Mutating a minibinder against a DUF2147 domain-containing protein

A binder at this site had to cover aromatic and aliphatic side chains on a set of beta strands while also accommodating histidines and charged loops. Burying nonpolar surface is generally favorable, but burying a polar group without a partner is costly. The target was a DUF2147 domain-containing protein from Pseudomonadaceae, possibly a single domain of it, and the binder was a helical protein of 91 residues. Every structure and effect described here came from computational prediction rather than measurement.

Target sequence: MKKLICTILCLVAFTQAKAAEEVAFYVGQAHDEWAFKVTGKGRALAGKSLIYTRLDELQIVNNPKHSKTRYIESVEVAYAYINKDGVWDFKSVNSFHPVNKNVRPGEKLTIKDLEAGLDLGSKRARDYWVLVTLWLSKRETVHAHSRRDIFK

Starting binder: MASLKEIRKIVEKLRKKVKDNPDISDEELAELLKDDLDELAELAKDDKSIRKQIKKAQKKSSKVTEAVHRIFIIVDLRGFTEEENAESAGR

Computed backbone of the complex, before any changes:
Amino acid sequence: MKKLICTILCLVAFTQAKAAEEVAFYVGQAHDEWAFKVTGKGRALAGKSLIYTRLDELQIVNNPKHSKTRYIESVEVAYAYINKDGVWDFKSVNSFHPVNKNVRPGEKLTIKDLEAGLDLGSKRARDYWVLVTLWLSKRETVHAHSRRDIFK
Amino acid sequence: MASLKEIRKIVEKLRKKVKDNPDISDEELAELLKDDLDELAELAKDDKSIRKQIKKAQKKSSKVTEAVHRIFIIVDLRGFTEEENAESAGR
Repeated sequence: MKKLICTILCLVAFTQAKAAEEVAFYVGQAHDEWAFKVTGKGRALAGKSLIYTRLDELQIVNNPKHSKTRYIESVEVAYAYINKDGVWDFKSVNSFHPVNKNVRPGEKLTIKDLEAGLDLGSKRARDYWVLVTLWLSKRETVHAHSRRDIFK
Repeated sequence: MASLKEIRKIVEKLRKKVKDNPDISDEELAELLKDDLDELAELAKDDKSIRKQIKKAQKKSSKVTEAVHRIFIIVDLRGFTEEENAESAGR
């Protein structure tokens, strides 16, 4: 079922005076050492000041070399960019998605259709990364991310 | 500046301490991480992004969890970027 909010966000992106071009991206991990293997694919639609992102599929595999079932509380979708001073800055639009599931060794969890929107104001849209964070507890995370600048 | 490998090593120590202590307060966590953050600050003294987050963690212990997770992200993203550039140069 198509959500009205998703439709409204897409319409707002078009009215930001940019002929929107939807781009595909993948998310993956920088390191192979994580207890979870996290990969995903999504699409993003950029207006001048608003980015709509949908993570179409996120696959989470508990590495079977670990003998331990692990709990996943939530998935967060966020963004990073480098500001004018050359410093990493982060934008989060409160894009926490509950999971609340245990994942056994070797088990795959697939999560579909995670939606996020980001209002960058008048800031650049072309120099950002999509960040995906699994929250295993209040203190433990696993991260995945897109390529540098998904609109380039 | 120290190599990314040396920075990652300290960051993994931070990650383990955070993981192993889920129930302590932010103030207790900041104190637990203080020596490791001081070591990281020296290793990454020329890194403005990491330095900014260390200052947050040390000045406002209520922000220590957020700051440390941002350090984890910065280090992961730099590792990915460096691998990408090396692959391009090898073509």

At the outset, the binder's fourth helix lay across the target's Phe90, Leu131 and Trp129, its third helix met the target's Val87 and Trp88, and residues around its first two helices surrounded the target's Arg139. Each mutant was compared with the incumbent, the best design up to that point.

S49L, in the third helix, was strongly disfavored by the calculation. The binder's serine had rested against the target's Trp88 and hydrogen-bonded to its backbone. Leucine is bulkier and has no hydroxyl, but the mutant could not be docked with confidence, leaving the cause uncertain.

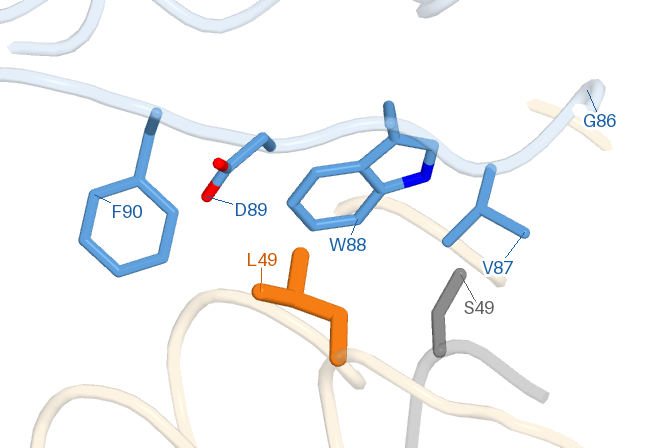
S49L beside target Val87, Trp88 and Asp89, with the old side chain in gray, the new one in orange and target residues in blue. These views use one predicted model apiece and draw its polar contacts as dashes; some don't hold up in repeat predictions, and the text doesn't count them.

H69Y, in the fourth helix, was expected to reduce affinity. The histidine had touched the target's Trp135 and hydrogen-bonded to its Thr141. Tyrosine kept a bond to the backbone of target Arg139 but lost both of those interactions, suggesting that the smaller ring placed its polar atoms better.

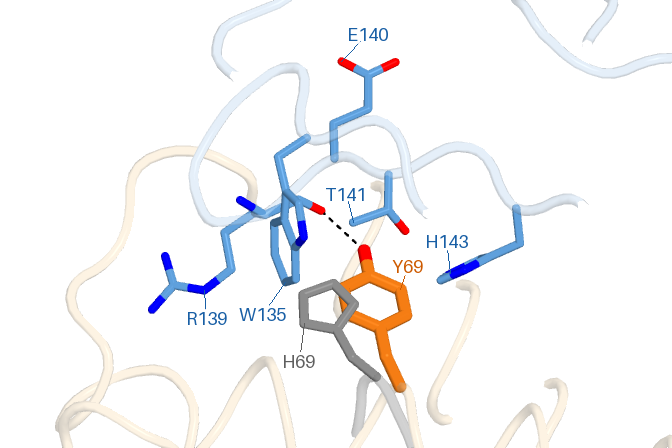
H69Y with target Trp135, Arg139 and Thr141.

The calculation disfavored S49F with I73W. These mutations put large rings where the binder's serine had met target Trp88 and its isoleucine had met target Phe90, Leu131 and His143. Crowding was plausible, but no reliable pose emerged, and neither mutation could be singled out.

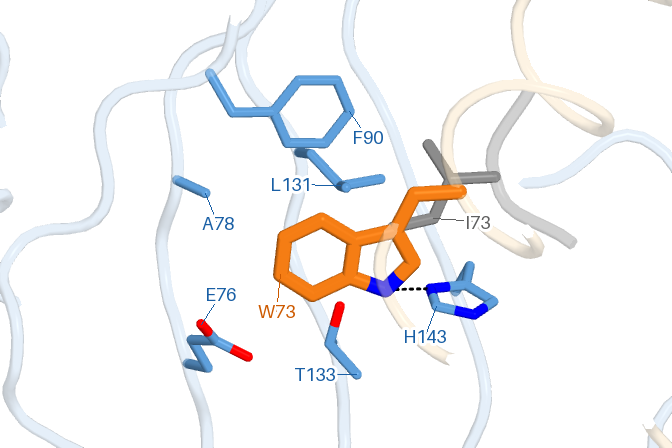
I73W with target Phe90, Leu131 and His143.

R8A with R70V was expected to lower affinity. Alanine in the first helix gave up the arginine's hydrogen bond and packing with target His31, while valine in the fourth helix still touched target Phe90. Either shortened side chain could have been responsible.

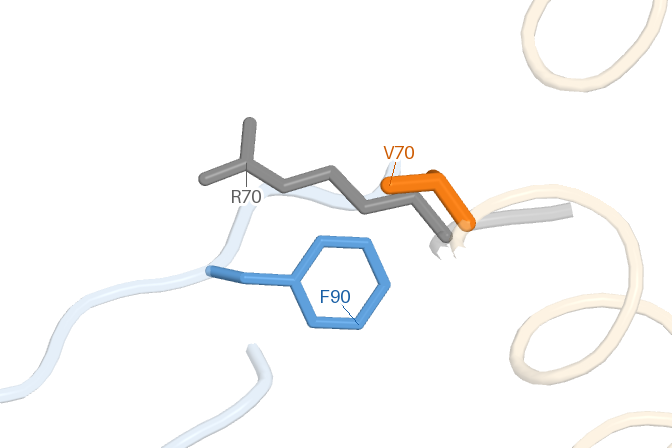
R70V beside target Phe90.

N21T with R78Q left predicted affinity about the same, and the starting design remained the incumbent. Binder residue 21, in a loop, bonded to target Arg139 through its backbone, which threonine could do equally well. Residue 78 only grazed target Trp88 in either form.

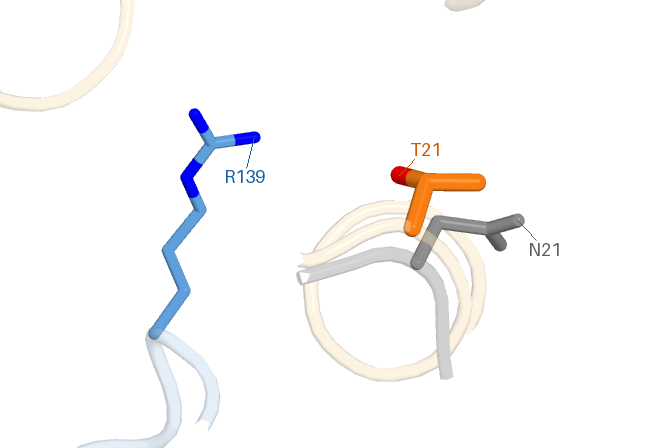
N21T beside target Arg139.

T81D, in the fourth helix, was expected to enhance affinity greatly, and this mutant became the incumbent. Threonine had scarcely reached the target's Trp129 and Arg148. Aspartate lay against both and formed a salt bridge with the arginine, so the gain probably came from engaging an underused patch. The binder's Arg15 also acquired a hydrogen bond to the backbone of target Thr141.

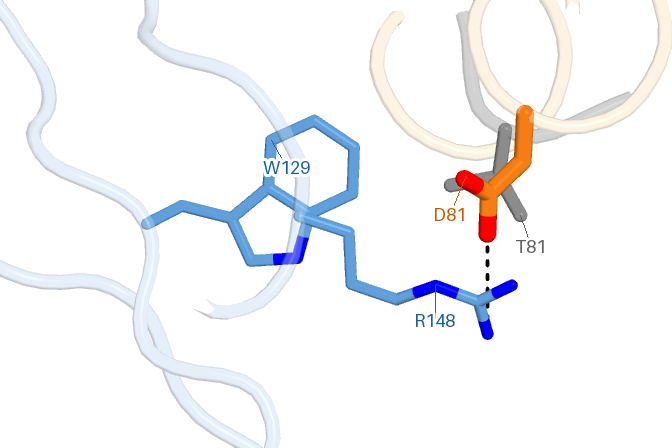
T81D with target Trp129 and Arg148.

E83A made no appreciable difference to the calculation and was not kept. The glutamate, further along the same helix, had only brushed target Ala30, and alanine made no lasting contact. There was apparently little to lose here.

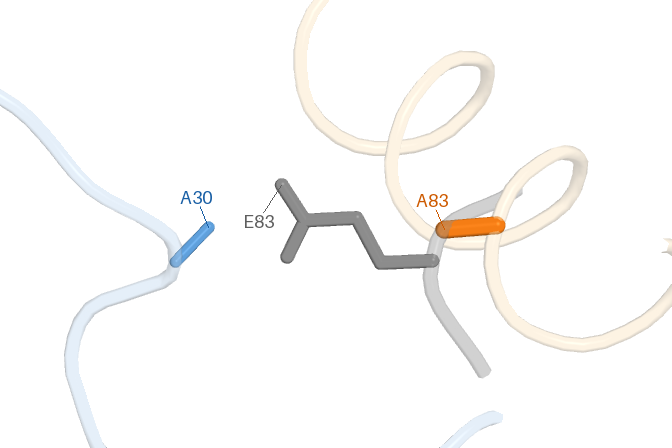
E83A near target Ala30.

A large drop in affinity was expected for S49L with R70K. Lysine preserved the contact with target Phe90. Leucine touched target Trp88 but could not bond to its backbone, and the neighboring binder residue Lys48 lost contact with target Val87. Since S49L had also fared badly alone, it was the likelier cause.

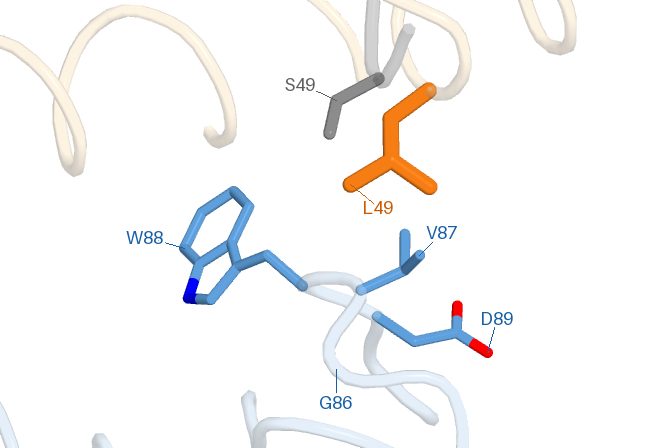
S49L with target Gly86, Val87, Trp88 and Asp89.

R15M with R70V was heavily disfavored. Methionine in the first helix could not replace the arginine's hydrogen bond to the backbone of target Thr141, while valine again stayed against target Phe90. The missing bond may have mattered, but R70V had now appeared in two disfavored mutants and could also have been at fault.

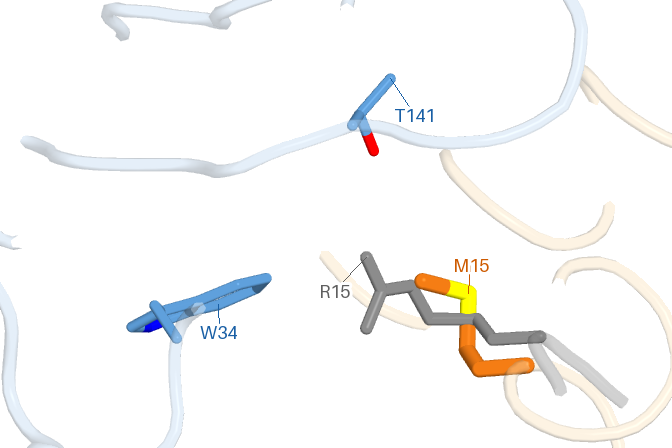
R15M near target Trp34 and Thr141.

S49Q with R78H was expected to reduce affinity sharply. Histidine, like the arginine before it, hardly touched target Trp88. Glutamine kept the hydrogen bond to that residue's backbone and also lay against target Val87, so the contacts did not explain the loss. Alongside the leucine and phenylalanine results, it suggested that binder position 49 needed a small side chain as much as a polar one.

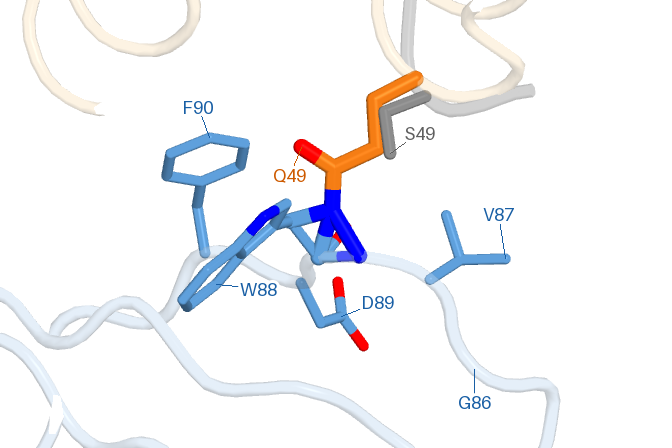
S49Q with target Val87, Trp88 and Asp89.

The calculation favored I73V with D81I, and both passed into the new incumbent. Valine retained the contacts with target Phe90, Leu131 and His143. Isoleucine at binder position 81 gave up the salt bridge to target Arg148 and settled against target Trp88 and Trp129. Nonpolar packing on the indole rings may have outweighed the ion pair, although the two mutations were not separated.

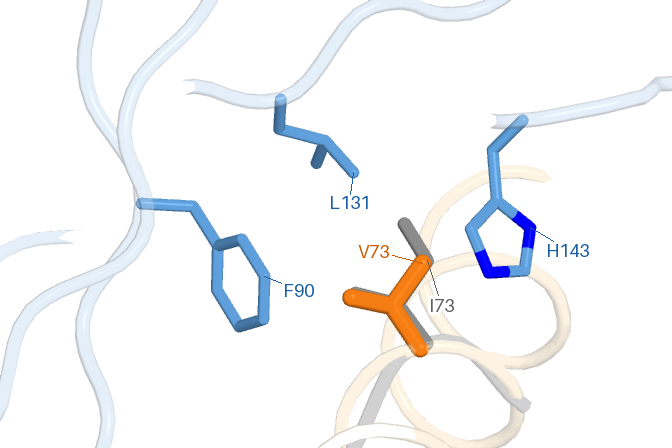
I73V with target Phe90, Leu131 and His143.

V18W, in the first helix, was expected to weaken affinity considerably. Tryptophan touched target Arg139, as valine had, and added a bond to its backbone. However, the binder lost hydrogen bonds from Arg15 to target Thr141 and from Asn21 to target Arg139, as well as the packing of Phe72 on target His143. The large ring seemed to displace its neighbors.

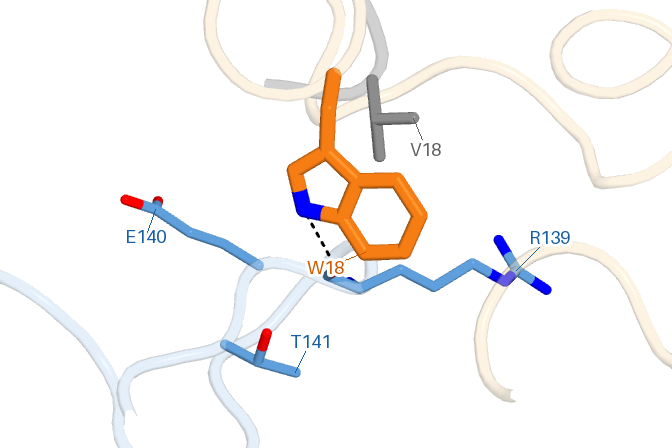
V18W with target Arg139, Glu140 and Thr141, the old binder laid onto the new pose.

R70Q with V73I was essentially neutral in the calculation, so the incumbent stood. Glutamine still met target Phe90, and isoleucine covered the same target residues as valine. This hinted that position 81 had driven the gain from I73V with D81I, though the accompanying R70Q prevented a clean comparison.

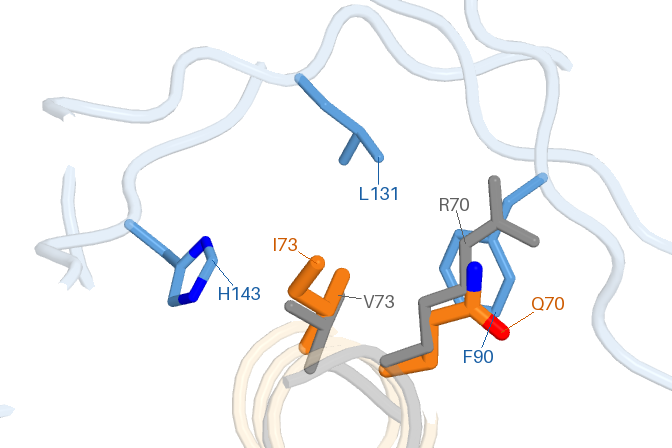
V73I and R70Q with target Phe90, Leu131 and His143.

R70N with F72K, both in the fourth helix, was expected to enhance affinity and gave a new incumbent. Asparagine stayed against target Phe90. Phe72 had leaned on the target's His31 and His143, whereas lysine kept the His143 contact, hydrogen-bonded to His31 and formed a salt bridge with target Glu33. Its amine may also have offset repulsion between Glu33 and the binder's Asp76, now close together. The share due to each mutation remained unknown.

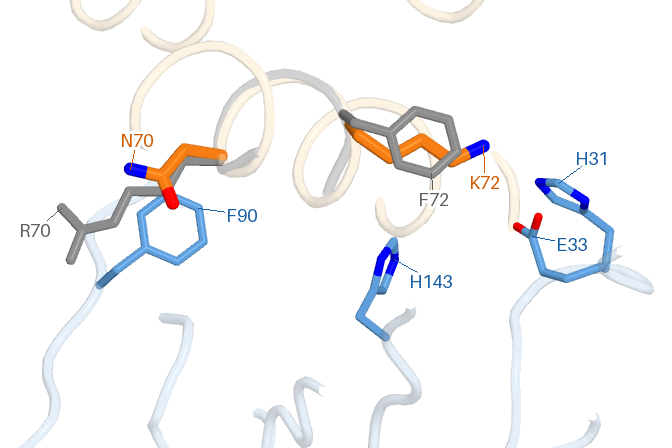
F72K and R70N with target His31, Glu33, Phe90 and His143.

R8Q with I81K was disfavored. Binder residue 8 was marginal to target His31 before and after. Lysine formed a salt bridge with target Asp127 but abandoned both tryptophans, and the binder's Lys72 lost its bond to His31. Aspartate and isoleucine at position 81 had both lain against target Trp129, so that contact may have mattered more than an ion pair.

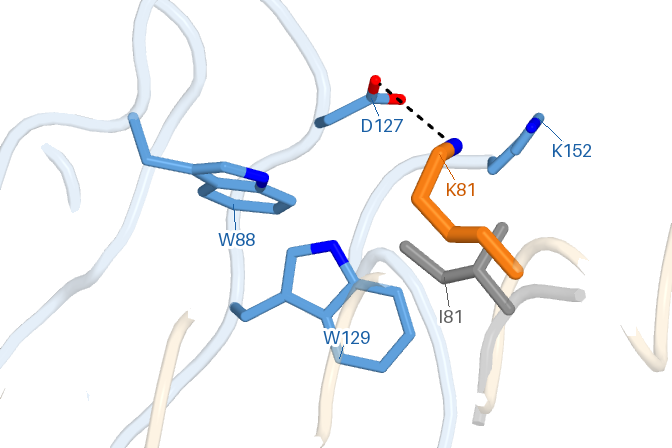
I81K with target Trp88, Asp127 and Trp129.

Predicted affinity hardly moved with V73F, which was not retained. Phenylalanine touched target Phe90, Leu131 and His143, just as valine had. Nearby, the binder's His69 exchanged its contacts with target Thr133 for packing on Trp135 and His143. The patch apparently accepted a larger hydrophobic group without rewarding it.

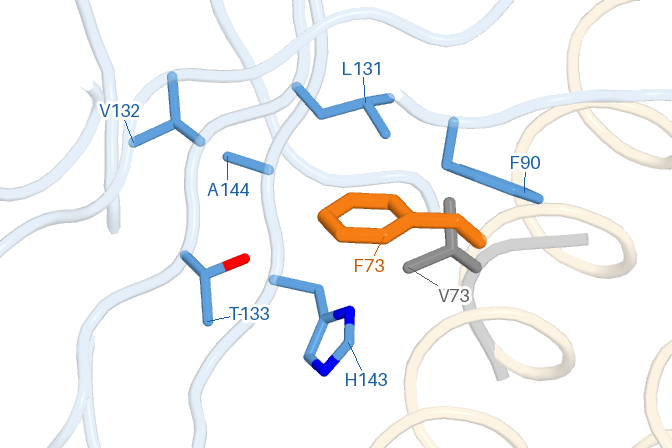
V73F with target Phe90, Leu131, Thr133 and His143.

T65Y, in the fourth helix, was neither favored nor disfavored and was left out. Threonine had touched only target Arg139, while tyrosine also reached Trp135, Glu140 and Thr141, hydrogen-bonding to the last. Meanwhile, the binder's Asn21 and Pro22 lost their backbone bonds to Arg139, and its His69 lost its bond to target Thr133. Gains and losses appeared to cancel.

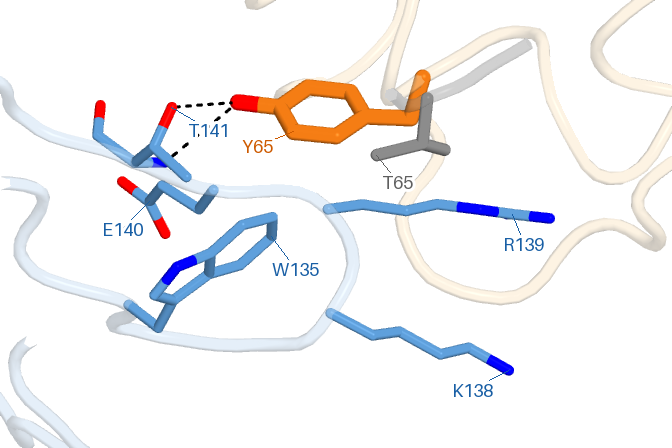
T65Y with target Trp135, Arg139, Glu140 and Thr141.

The best design overall carried R70N, F72K, I73V and T81I, the last reached by way of aspartate. Its interface was confidently modelled, and its expected affinity was far above that of the starting binder.

Final binder: MASLKEIRKIVEKLRKKVKDNPDISDEELAELLKDDLDELAELAKDDKSIRKQIKKAQKKSSKVTEAVHNIKVIVDLRGFIEEENAESAGR

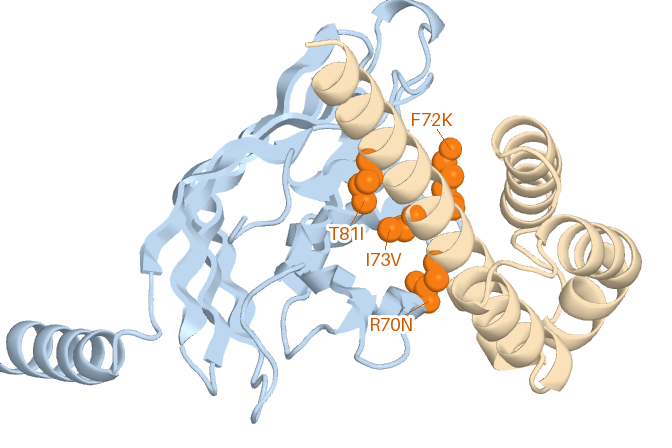
The final complex, with the target in pale blue, the binder in pale orange and side chains that differ from the start as orange spheres.

The predictions favored a binder whose fourth helix laid nonpolar side chains along the target's strands. Val73, Ile74, Leu77, Phe80 and Ile81 together covered the target's Trp88, Phe90, Trp129 and Leu131. Position 81 did best when it reached Trp129, while position 73 tolerated valine, isoleucine or phenylalanine. At the polar margin, the preferred design had His69 bonding to target Thr133 and Thr141, Lys72 pairing with target Glu33, and Asp76 bonding to target His31 and His143. The binder's Asp26 and the backbone of the preceding loop held target Arg139, and its small Ser49 bonded to the backbone of target Trp88. The calculation argued against larger side chains at binder position 49, tryptophan at 18, tyrosine at 69 and, less certainly, valine at 70 or lysine at 81. New contacts offered little predicted benefit when they cost the binder its existing hydrogen bonds around target Arg139.